A binder for this winged helix-turn-helix transcriptional regulator had to cover a largely polar surface. The site combined threonines, serines, histidines and charged residues with a few nonpolar patches, spread over helices, loops and strands. Polar groups give up water when buried, so covering them generally calls for well-placed hydrogen-bond partners as well as a matching shape.

Target sequence: MISLIGFPLPNPSMIVDGYCNMRVVAVKELPVIRERGVCCELPRVNGDWAEIRAALLKALADPTRLTMVASLWKAAAPICICDFTAGLGLTQPTISHHMAKLKEAGVVQSEKRGIWVYYRLRDKLPTETRKLLSQLID

Starting binder: GDAEMDRIIEVLYPVFERYLADRAAENPGEPISQEEYDRLEDIFFDFVDEYGPDFDPDNPAQLQRYYDMFREYVAQQ

Folding the sequences together gives this model.
């Protein structure tokens, strides 16, 4: 429980409505109201950062693909395409198509074992991708 | 959504299968390796991602047109 004195202190860098360059006021003072016509410079972000993460999110933004990734995450082992078709009630072409999208996004990889195709999470997933998947699945 | 694309893939997959059959008939004695099959299937998925949204899965009369389009698409790869 946050006590009566447990109101979080404002972050000194926190921008209160409308005044991005104004001094941040301590918790015991009213927040600054944003004035019309004042625009702040956006924080710098790496341009590739957003594109890479958006591509990953687009690949995961499908119930079937999210279920497939969750299955691989929980199994911590390769899963055969036949187990996906049986478990999800989808055809092999449909599973292959979804897996192609996940492979393109760098989430899964495939491997042949004789005549069978197996899927697993890609080796050496970026740390941020692994954290995202952990939060979505666990 | 993706459920509609799943259905489009299923209805169009015979286009890919027909392409493989026609290619085998046109090149007797040259079986398609597993590596080449996988490459062609990935090209087919790219084709369906690009042109499949315009396909009506309830109108199979379009299948010949999509077959002709796919042959052209492969030739450009």

The structures described here were modeled, and every effect on binding is a prediction drawn from them, not a measurement.

In the starting design, the binder's first helix lay across the target's Thr91, Pro93, Thr94, His97 and His98. Its second helix rested on Ser96 and His97 and formed salt bridges with Lys101 and Lys112. All replacements were made in the binder.

## Trial 1: E10R

Predicted binding was sharply reduced by E10R. The binder's Glu10, in the first helix, had lain against the target's Thr91 and hydrogen-bonded to Thr94. With arginine, no reliable bound arrangement emerged. A longer, positive side chain that donates hydrogen bonds was probably a poor substitute for an acceptor here.

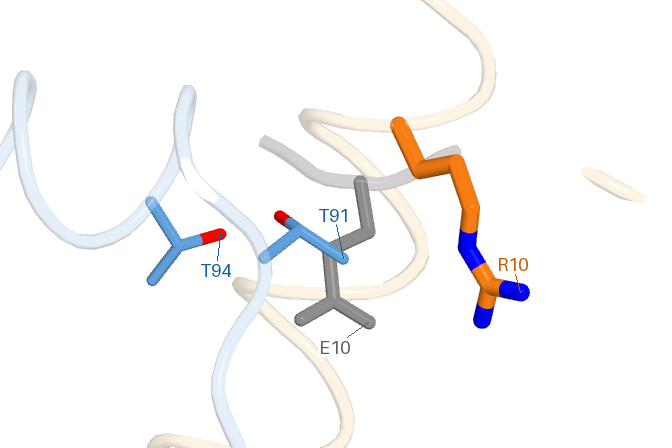
E10R near Thr91 and Thr94, with the old side chain gray, the new one orange and the target's residues blue. Throughout, dashed lines are the polar contacts of just the one model drawn; the text follows the consensus of the predictions, so the two can differ.

## Trial 2: F45L

The predicted effect of F45L was strongly negative. Phe45, in the binder's second helix, had rested on the target's Ser96 and His97, and the leucine variant could not be placed with confidence. Leucine remained hydrophobic but may have lacked the broad face needed to cover that patch.

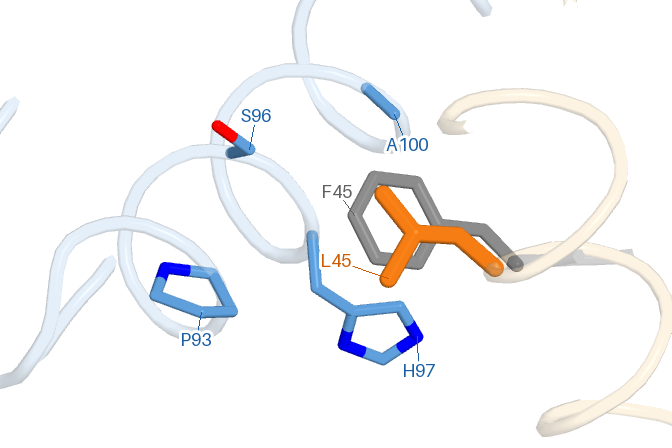
F45L beside the target's Pro93, Ser96, His97 and Ala100.

## Trial 3: F45I

F45I was also computed to be highly unfavorable, and gave no dependable model of the complex. Isoleucine branches close to the backbone and, like leucine, probably could not reproduce the flat ring's contact with the target's Ser96 and His97.

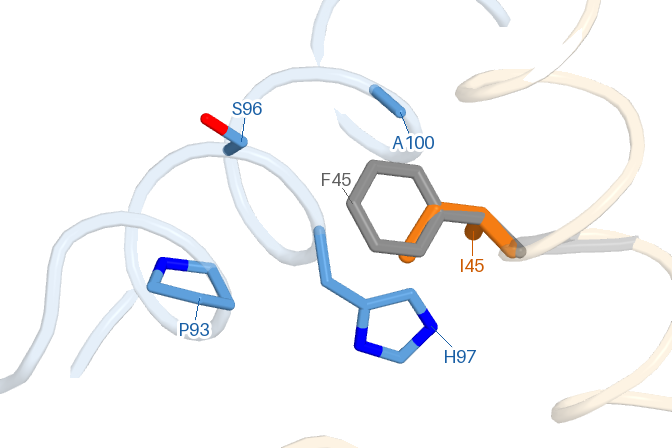
F45I laid onto the earlier design's pose, with the target's Ser96, His97 and Ala100.

## Trial 4: E41M

E41M was predicted to diminish binding greatly. Glu41, in the binder's second helix, had only grazed the target's Ser96, yet methionine left the binder's placement uncertain. So faint a contact did not explain the loss.

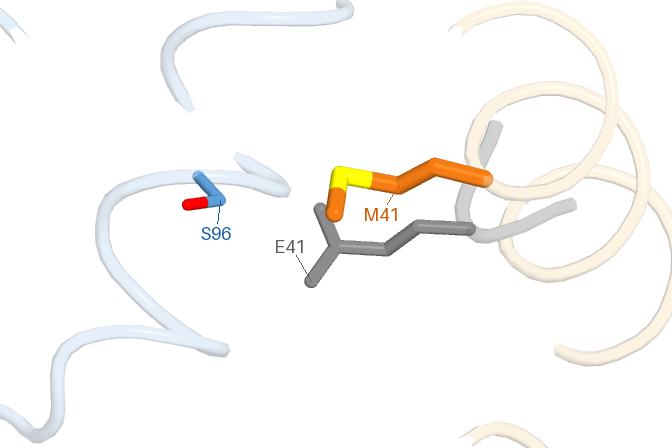
E41M near the target's Ser96.

## Trial 5: F45Y

With F45Y, predicted binding was severely reduced, and no convincing complex formed. Tyrosine retained the ring that had met the target's Ser96 and His97 but added a hydroxyl, which may have lacked room or a polar partner. Aromatic character alone appeared insufficient.

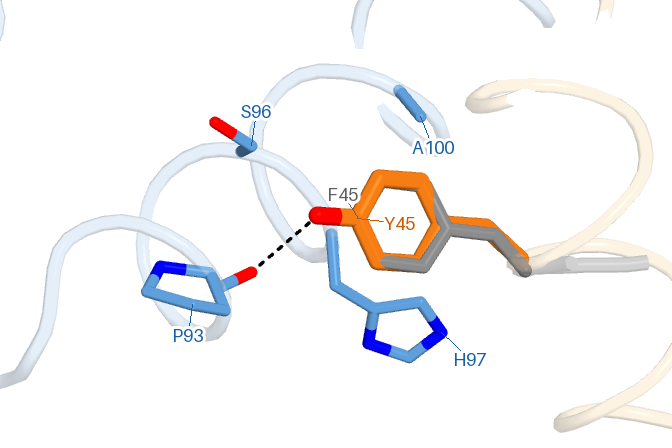
F45Y with the target's Pro93, Ser96, His97 and Ala100.

## Trial 6: Y13E

Y13E had a large negative predicted effect. Tyr13, in the binder's first helix, had leaned on the target's Pro93, while the glutamate variant found no reliable position on the target. Proline rings pair well with aromatic faces, and a carboxylate probably offered little in exchange.

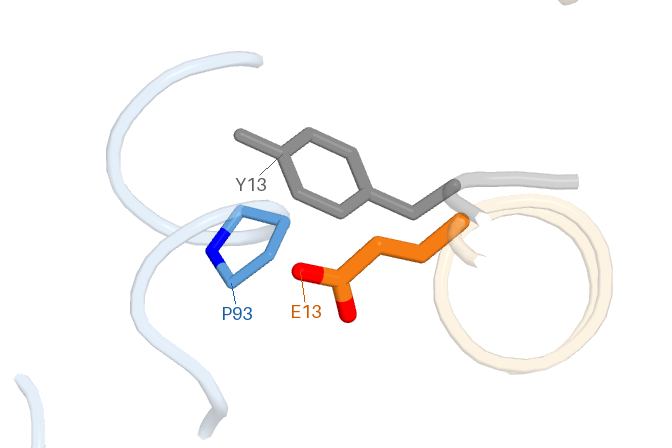
Y13E next to the target's Pro93.

## Trial 7: E41D

E41D was computed to be very unfavorable, again leaving the bound arrangement unresolved. Aspartate preserved the charge, so charge loss could not account for both results at binder position 41. Glutamate's marginal contact with the target's Ser96 offered no explanation either.

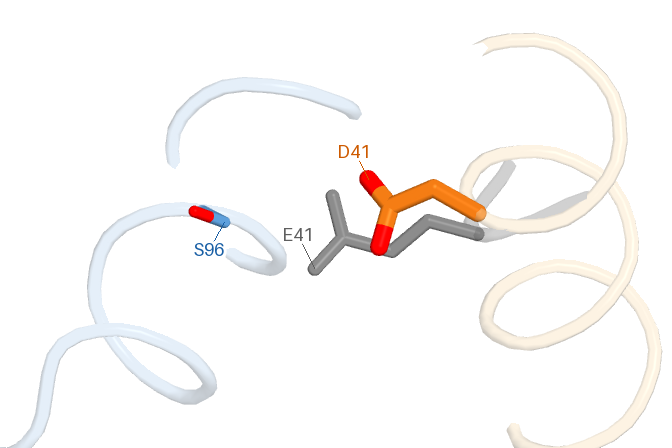
E41D superimposed on the earlier design's pose, near the target's Ser96.

## Trial 8: Q34F

Q34F improved predicted binding. Gln34, in the binder's second helix, had scarcely reached the target's Lys112, whereas phenylalanine spread over the strand residues Ser110, Glu111, Lys112 and Val117. The ring plausibly suited the valine and the nonpolar stems of the charged side chains.

The binder's Asp38 and Asp42 also gained salt bridges to the target's Lys103, and Asp38 hydrogen-bonded to Ser110, although the binder's Asp6 lost its bond to His98. Q34F was carried forward in the best design so far.

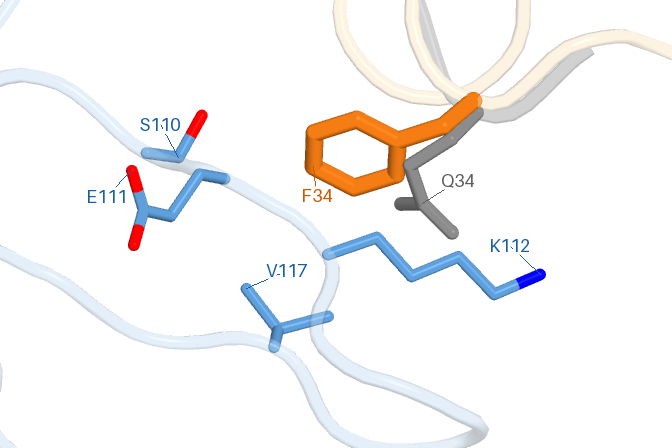
Q34F against the target's Ser110, Glu111, Lys112 and Val117, with the old binder laid onto the new pose.

## Trial 9: E41Y

On this new background, E41Y was predicted to diminish binding drastically. The binder's Glu41 had merely brushed the target's Gln92 and Ser96, but tyrosine yielded no trustworthy complex. The contacts still did not reveal why this position was so sensitive.

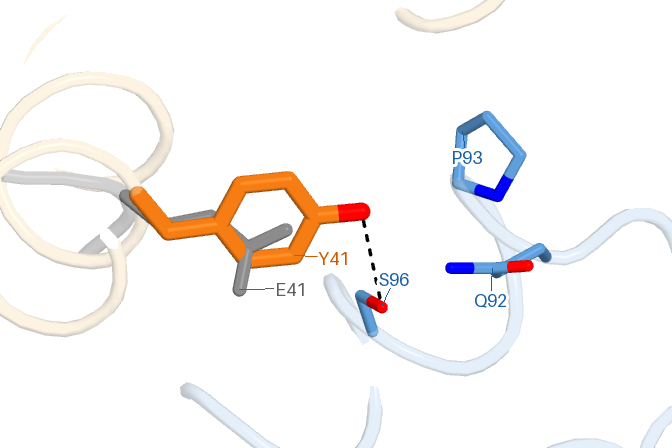
E41Y near the target's Gln92, Pro93 and Ser96.

## Trial 10: D38W

The predicted effect of D38W was heavily negative. Tryptophan, in the binder's second helix, lay on the target's Lys112 and Val117, giving up aspartate's salt bridge to Lys103 and hydrogen bond to Ser110. The binder's Phe34 shifted from Ser110, Glu111 and Val117 toward Gly114 and Ile115, suggesting that the rings competed for one patch. Asp6 of the binder regained its bond to His98, apparently without compensating.

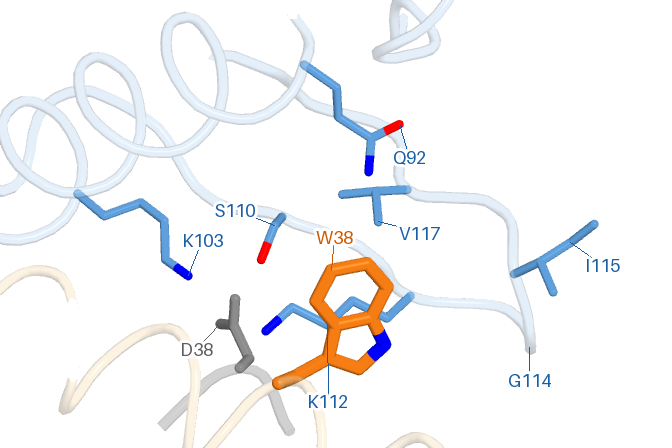
D38W among the target's Lys103, Ser110, Lys112 and Val117.

## Trial 11: I9L

I9L was predicted to boost binding. Ile9, in the binder's first helix, had touched the target's Pro93 and His97, and leucine kept only Pro93. Meanwhile, the binder's Asp2 gained hydrogen bonds to the target's Thr64 and His98 and settled against Leu90. The binder's Glu10 left Thr91, and its Asp6 stopped pressing on Thr94.

The benefit probably came from a reseating of the helix, allowed by leucine's different branching. I9L joined Q34F in the best design so far.

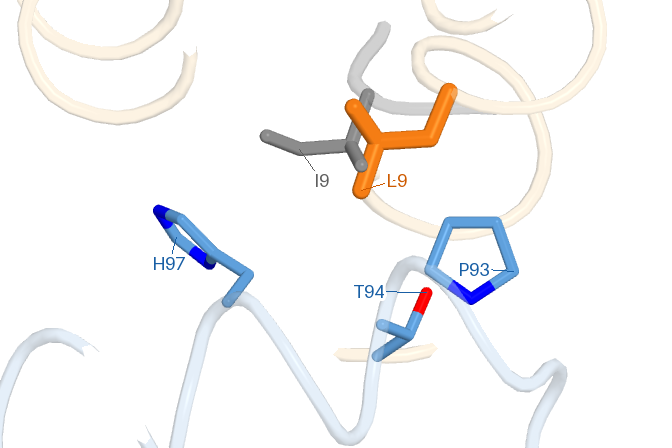
I9L beside the target's Pro93, Thr94 and His97.

## Trial 12: F45L

Repeated on this design, F45L again reduced predicted binding greatly. Leucine kept contact with the target's Ser96 and His97 but missed Ala100, which phenylalanine had by then reached. The binder's Asp2 lost Thr64, Leu90 and His98, while its Leu9, Glu10 and Glu41 picked up His97, Thr91 and Ser96, respectively. The smaller side chain seemed to alter the seating of both helices.

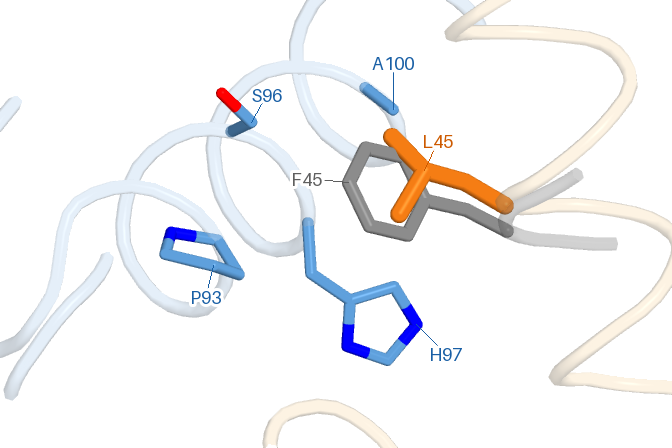
F45L with the target's Ser96, His97 and Ala100.

## Trial 13: F34Q

The reversion F34Q was computed to be strongly unfavorable. Glutamine touched and hydrogen-bonded to the target's Lys112 but left Ser110, Glu111 and Val117 uncovered. The binder's Asp38 also lost its links to Lys103 and Ser110, suggesting that the ring had helped position it.

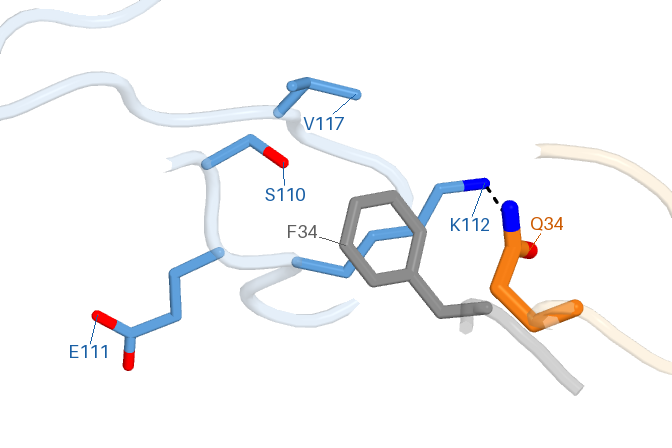
F34Q facing the target's Ser110, Glu111, Lys112 and Val117.

## Trial 14: F34L

Predicted binding was much reduced with F34L as well. Of the target's strand patch, leucine reached only Lys112, and the binder's Asp38 traded Lys103 and Ser110 for a salt bridge to that same lysine. Hydrophobicity without the ring's breadth seemed inadequate.

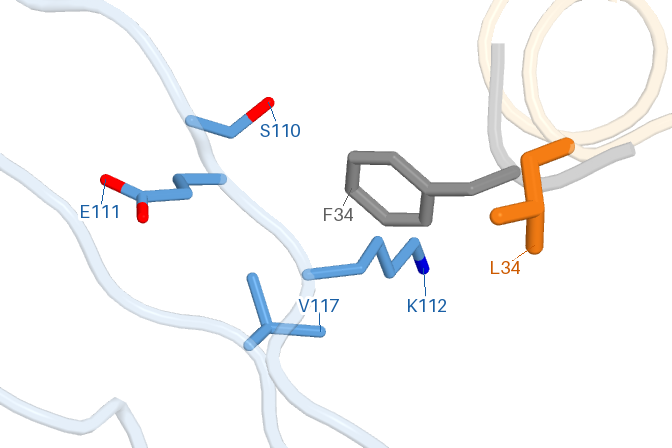
F34L by the target's Ser110, Glu111, Lys112 and Val117.

## Trial 15: Q62E

Q62E left predicted binding essentially unchanged and was not kept. Neither side chain, in the binder's third helix, made lasting contact with the target, which probably explained the tolerance of a new charge. The binder's Phe45 lost touch with the target's Ala100 at no evident cost.

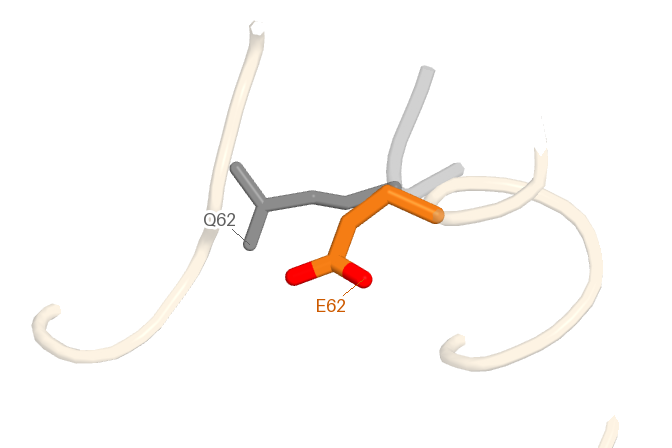
Q62E, with no target residue close enough to be drawn.

## Trial 16: D2V

D2V had a strongly negative predicted effect. At the start of the binder's first helix, aspartate had bonded to the target's Thr64 and His98 and touched Leu90. Valine, whose side chain cannot hydrogen-bond, only skimmed Asp62. The binder's Met5 lost His97 and its Asp6 lost bonds to Thr91, while Leu9 and Glu10 took up contacts with those respective target residues. Asp2 had apparently anchored this end of the helix.

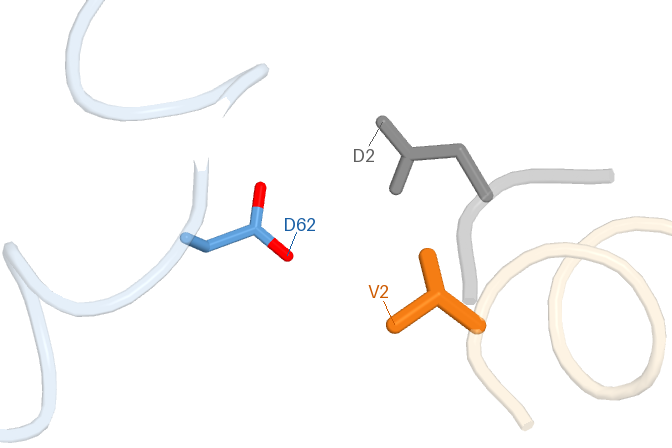
D2V near the target's Asp62, with the old binder laid onto the new pose.

## Trial 17: F34D

F34D was predicted to diminish binding, though less severely than F34Q or F34L. Aspartate touched only the target's Lys112, forming a salt bridge that may have partly offset the missing ring. The binder's Asp38 again lost Lys103 and Ser110, and its Phe45 lost Ala100.

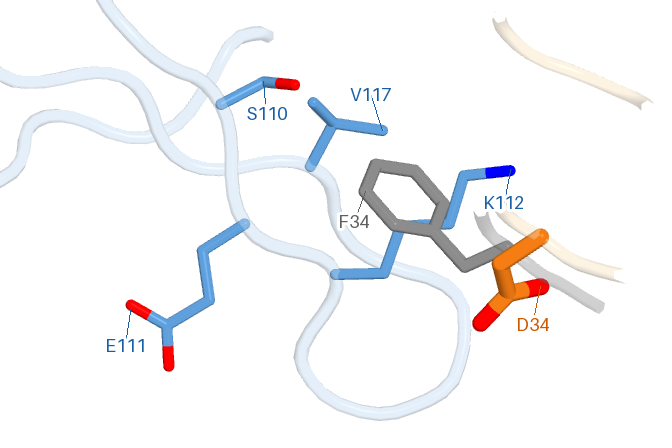
F34D alongside the target's Ser110, Glu111, Lys112 and Val117.

## Trial 18: L9Y

L9Y was computed to be highly unfavorable. Tyrosine lay against the target's His97 instead of Pro93. The binder's Glu10 returned to Thr91 and Thr94, but its Asp2 lost Thr64, Leu90 and His98. The bulky ring probably displaced the helix from the position that leucine had allowed.

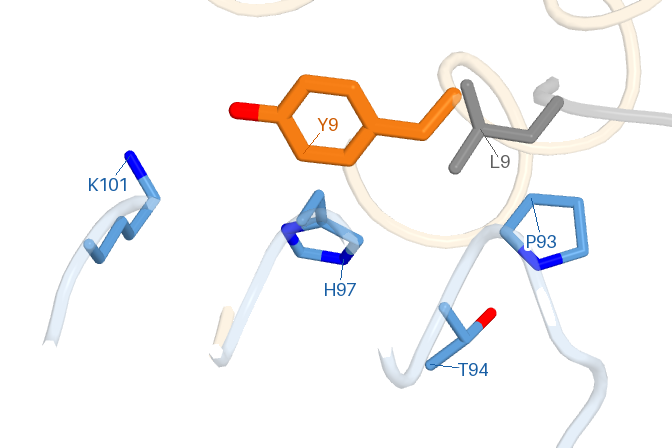
L9Y among the target's Pro93, Thr94, His97 and Lys101.

## What the predictions favored

The best design overall carried I9L+Q34F. Its predicted binding was greatly improved over the start, and its interface was modeled with confidence.

Final binder: GDAEMDRILEVLYPVFERYLADRAAENPGEPISFEEYDRLEDIFFDFVDEYGPDFDPDNPAQLQRYYDMFREYVAQQ

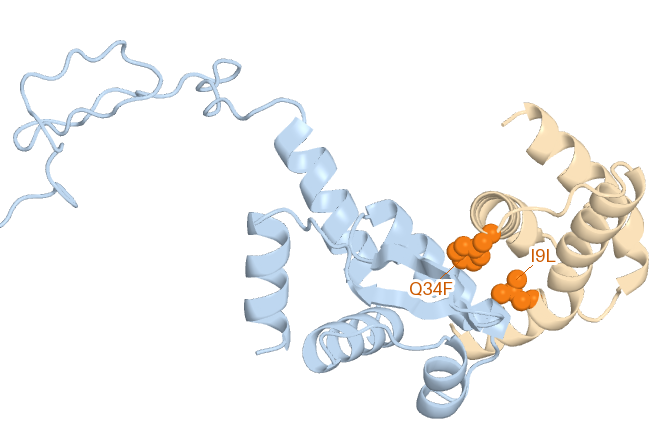
The final complex, with the target pale blue, the binder pale orange and the side chains of I9L+Q34F as orange spheres.

On the binder's first helix, the predictions favored leucine at position 9 and the aromatic Tyr13 over the target's Pro93, with Asp2 accepting hydrogen bonds from Thr64 and His98. On the second, they favored phenylalanine at position 34 across the target's strands and at position 45 over Ser96, His97 and Ala100. Asp38 supplied a carboxylate for the target's Lys103 and Ser110.

Supporting contacts, not tested by replacement, joined the binder's Met5 to the target's His97, Asp6 to Thr91 and Thr94, Asp42 to Lys103, and Asp49 to His97 and Lys101. The binder's Asp46 remained near the like-charged Glu104 of the target.

The predictions argued against smaller side chains at either phenylalanine, a hydroxyl on the ring at 45, bulky rings at 9 or 38, a nonpolar residue at 2 and an acid at 13. They also favored keeping Glu41, for reasons the contacts left unclear, and avoiding arginine at 10, though that was tested only in the starting design. Overall, they favored closely fitted nonpolar side chains flanked by acidic ones placed to meet the target's lysines, histidines and hydroxyl groups.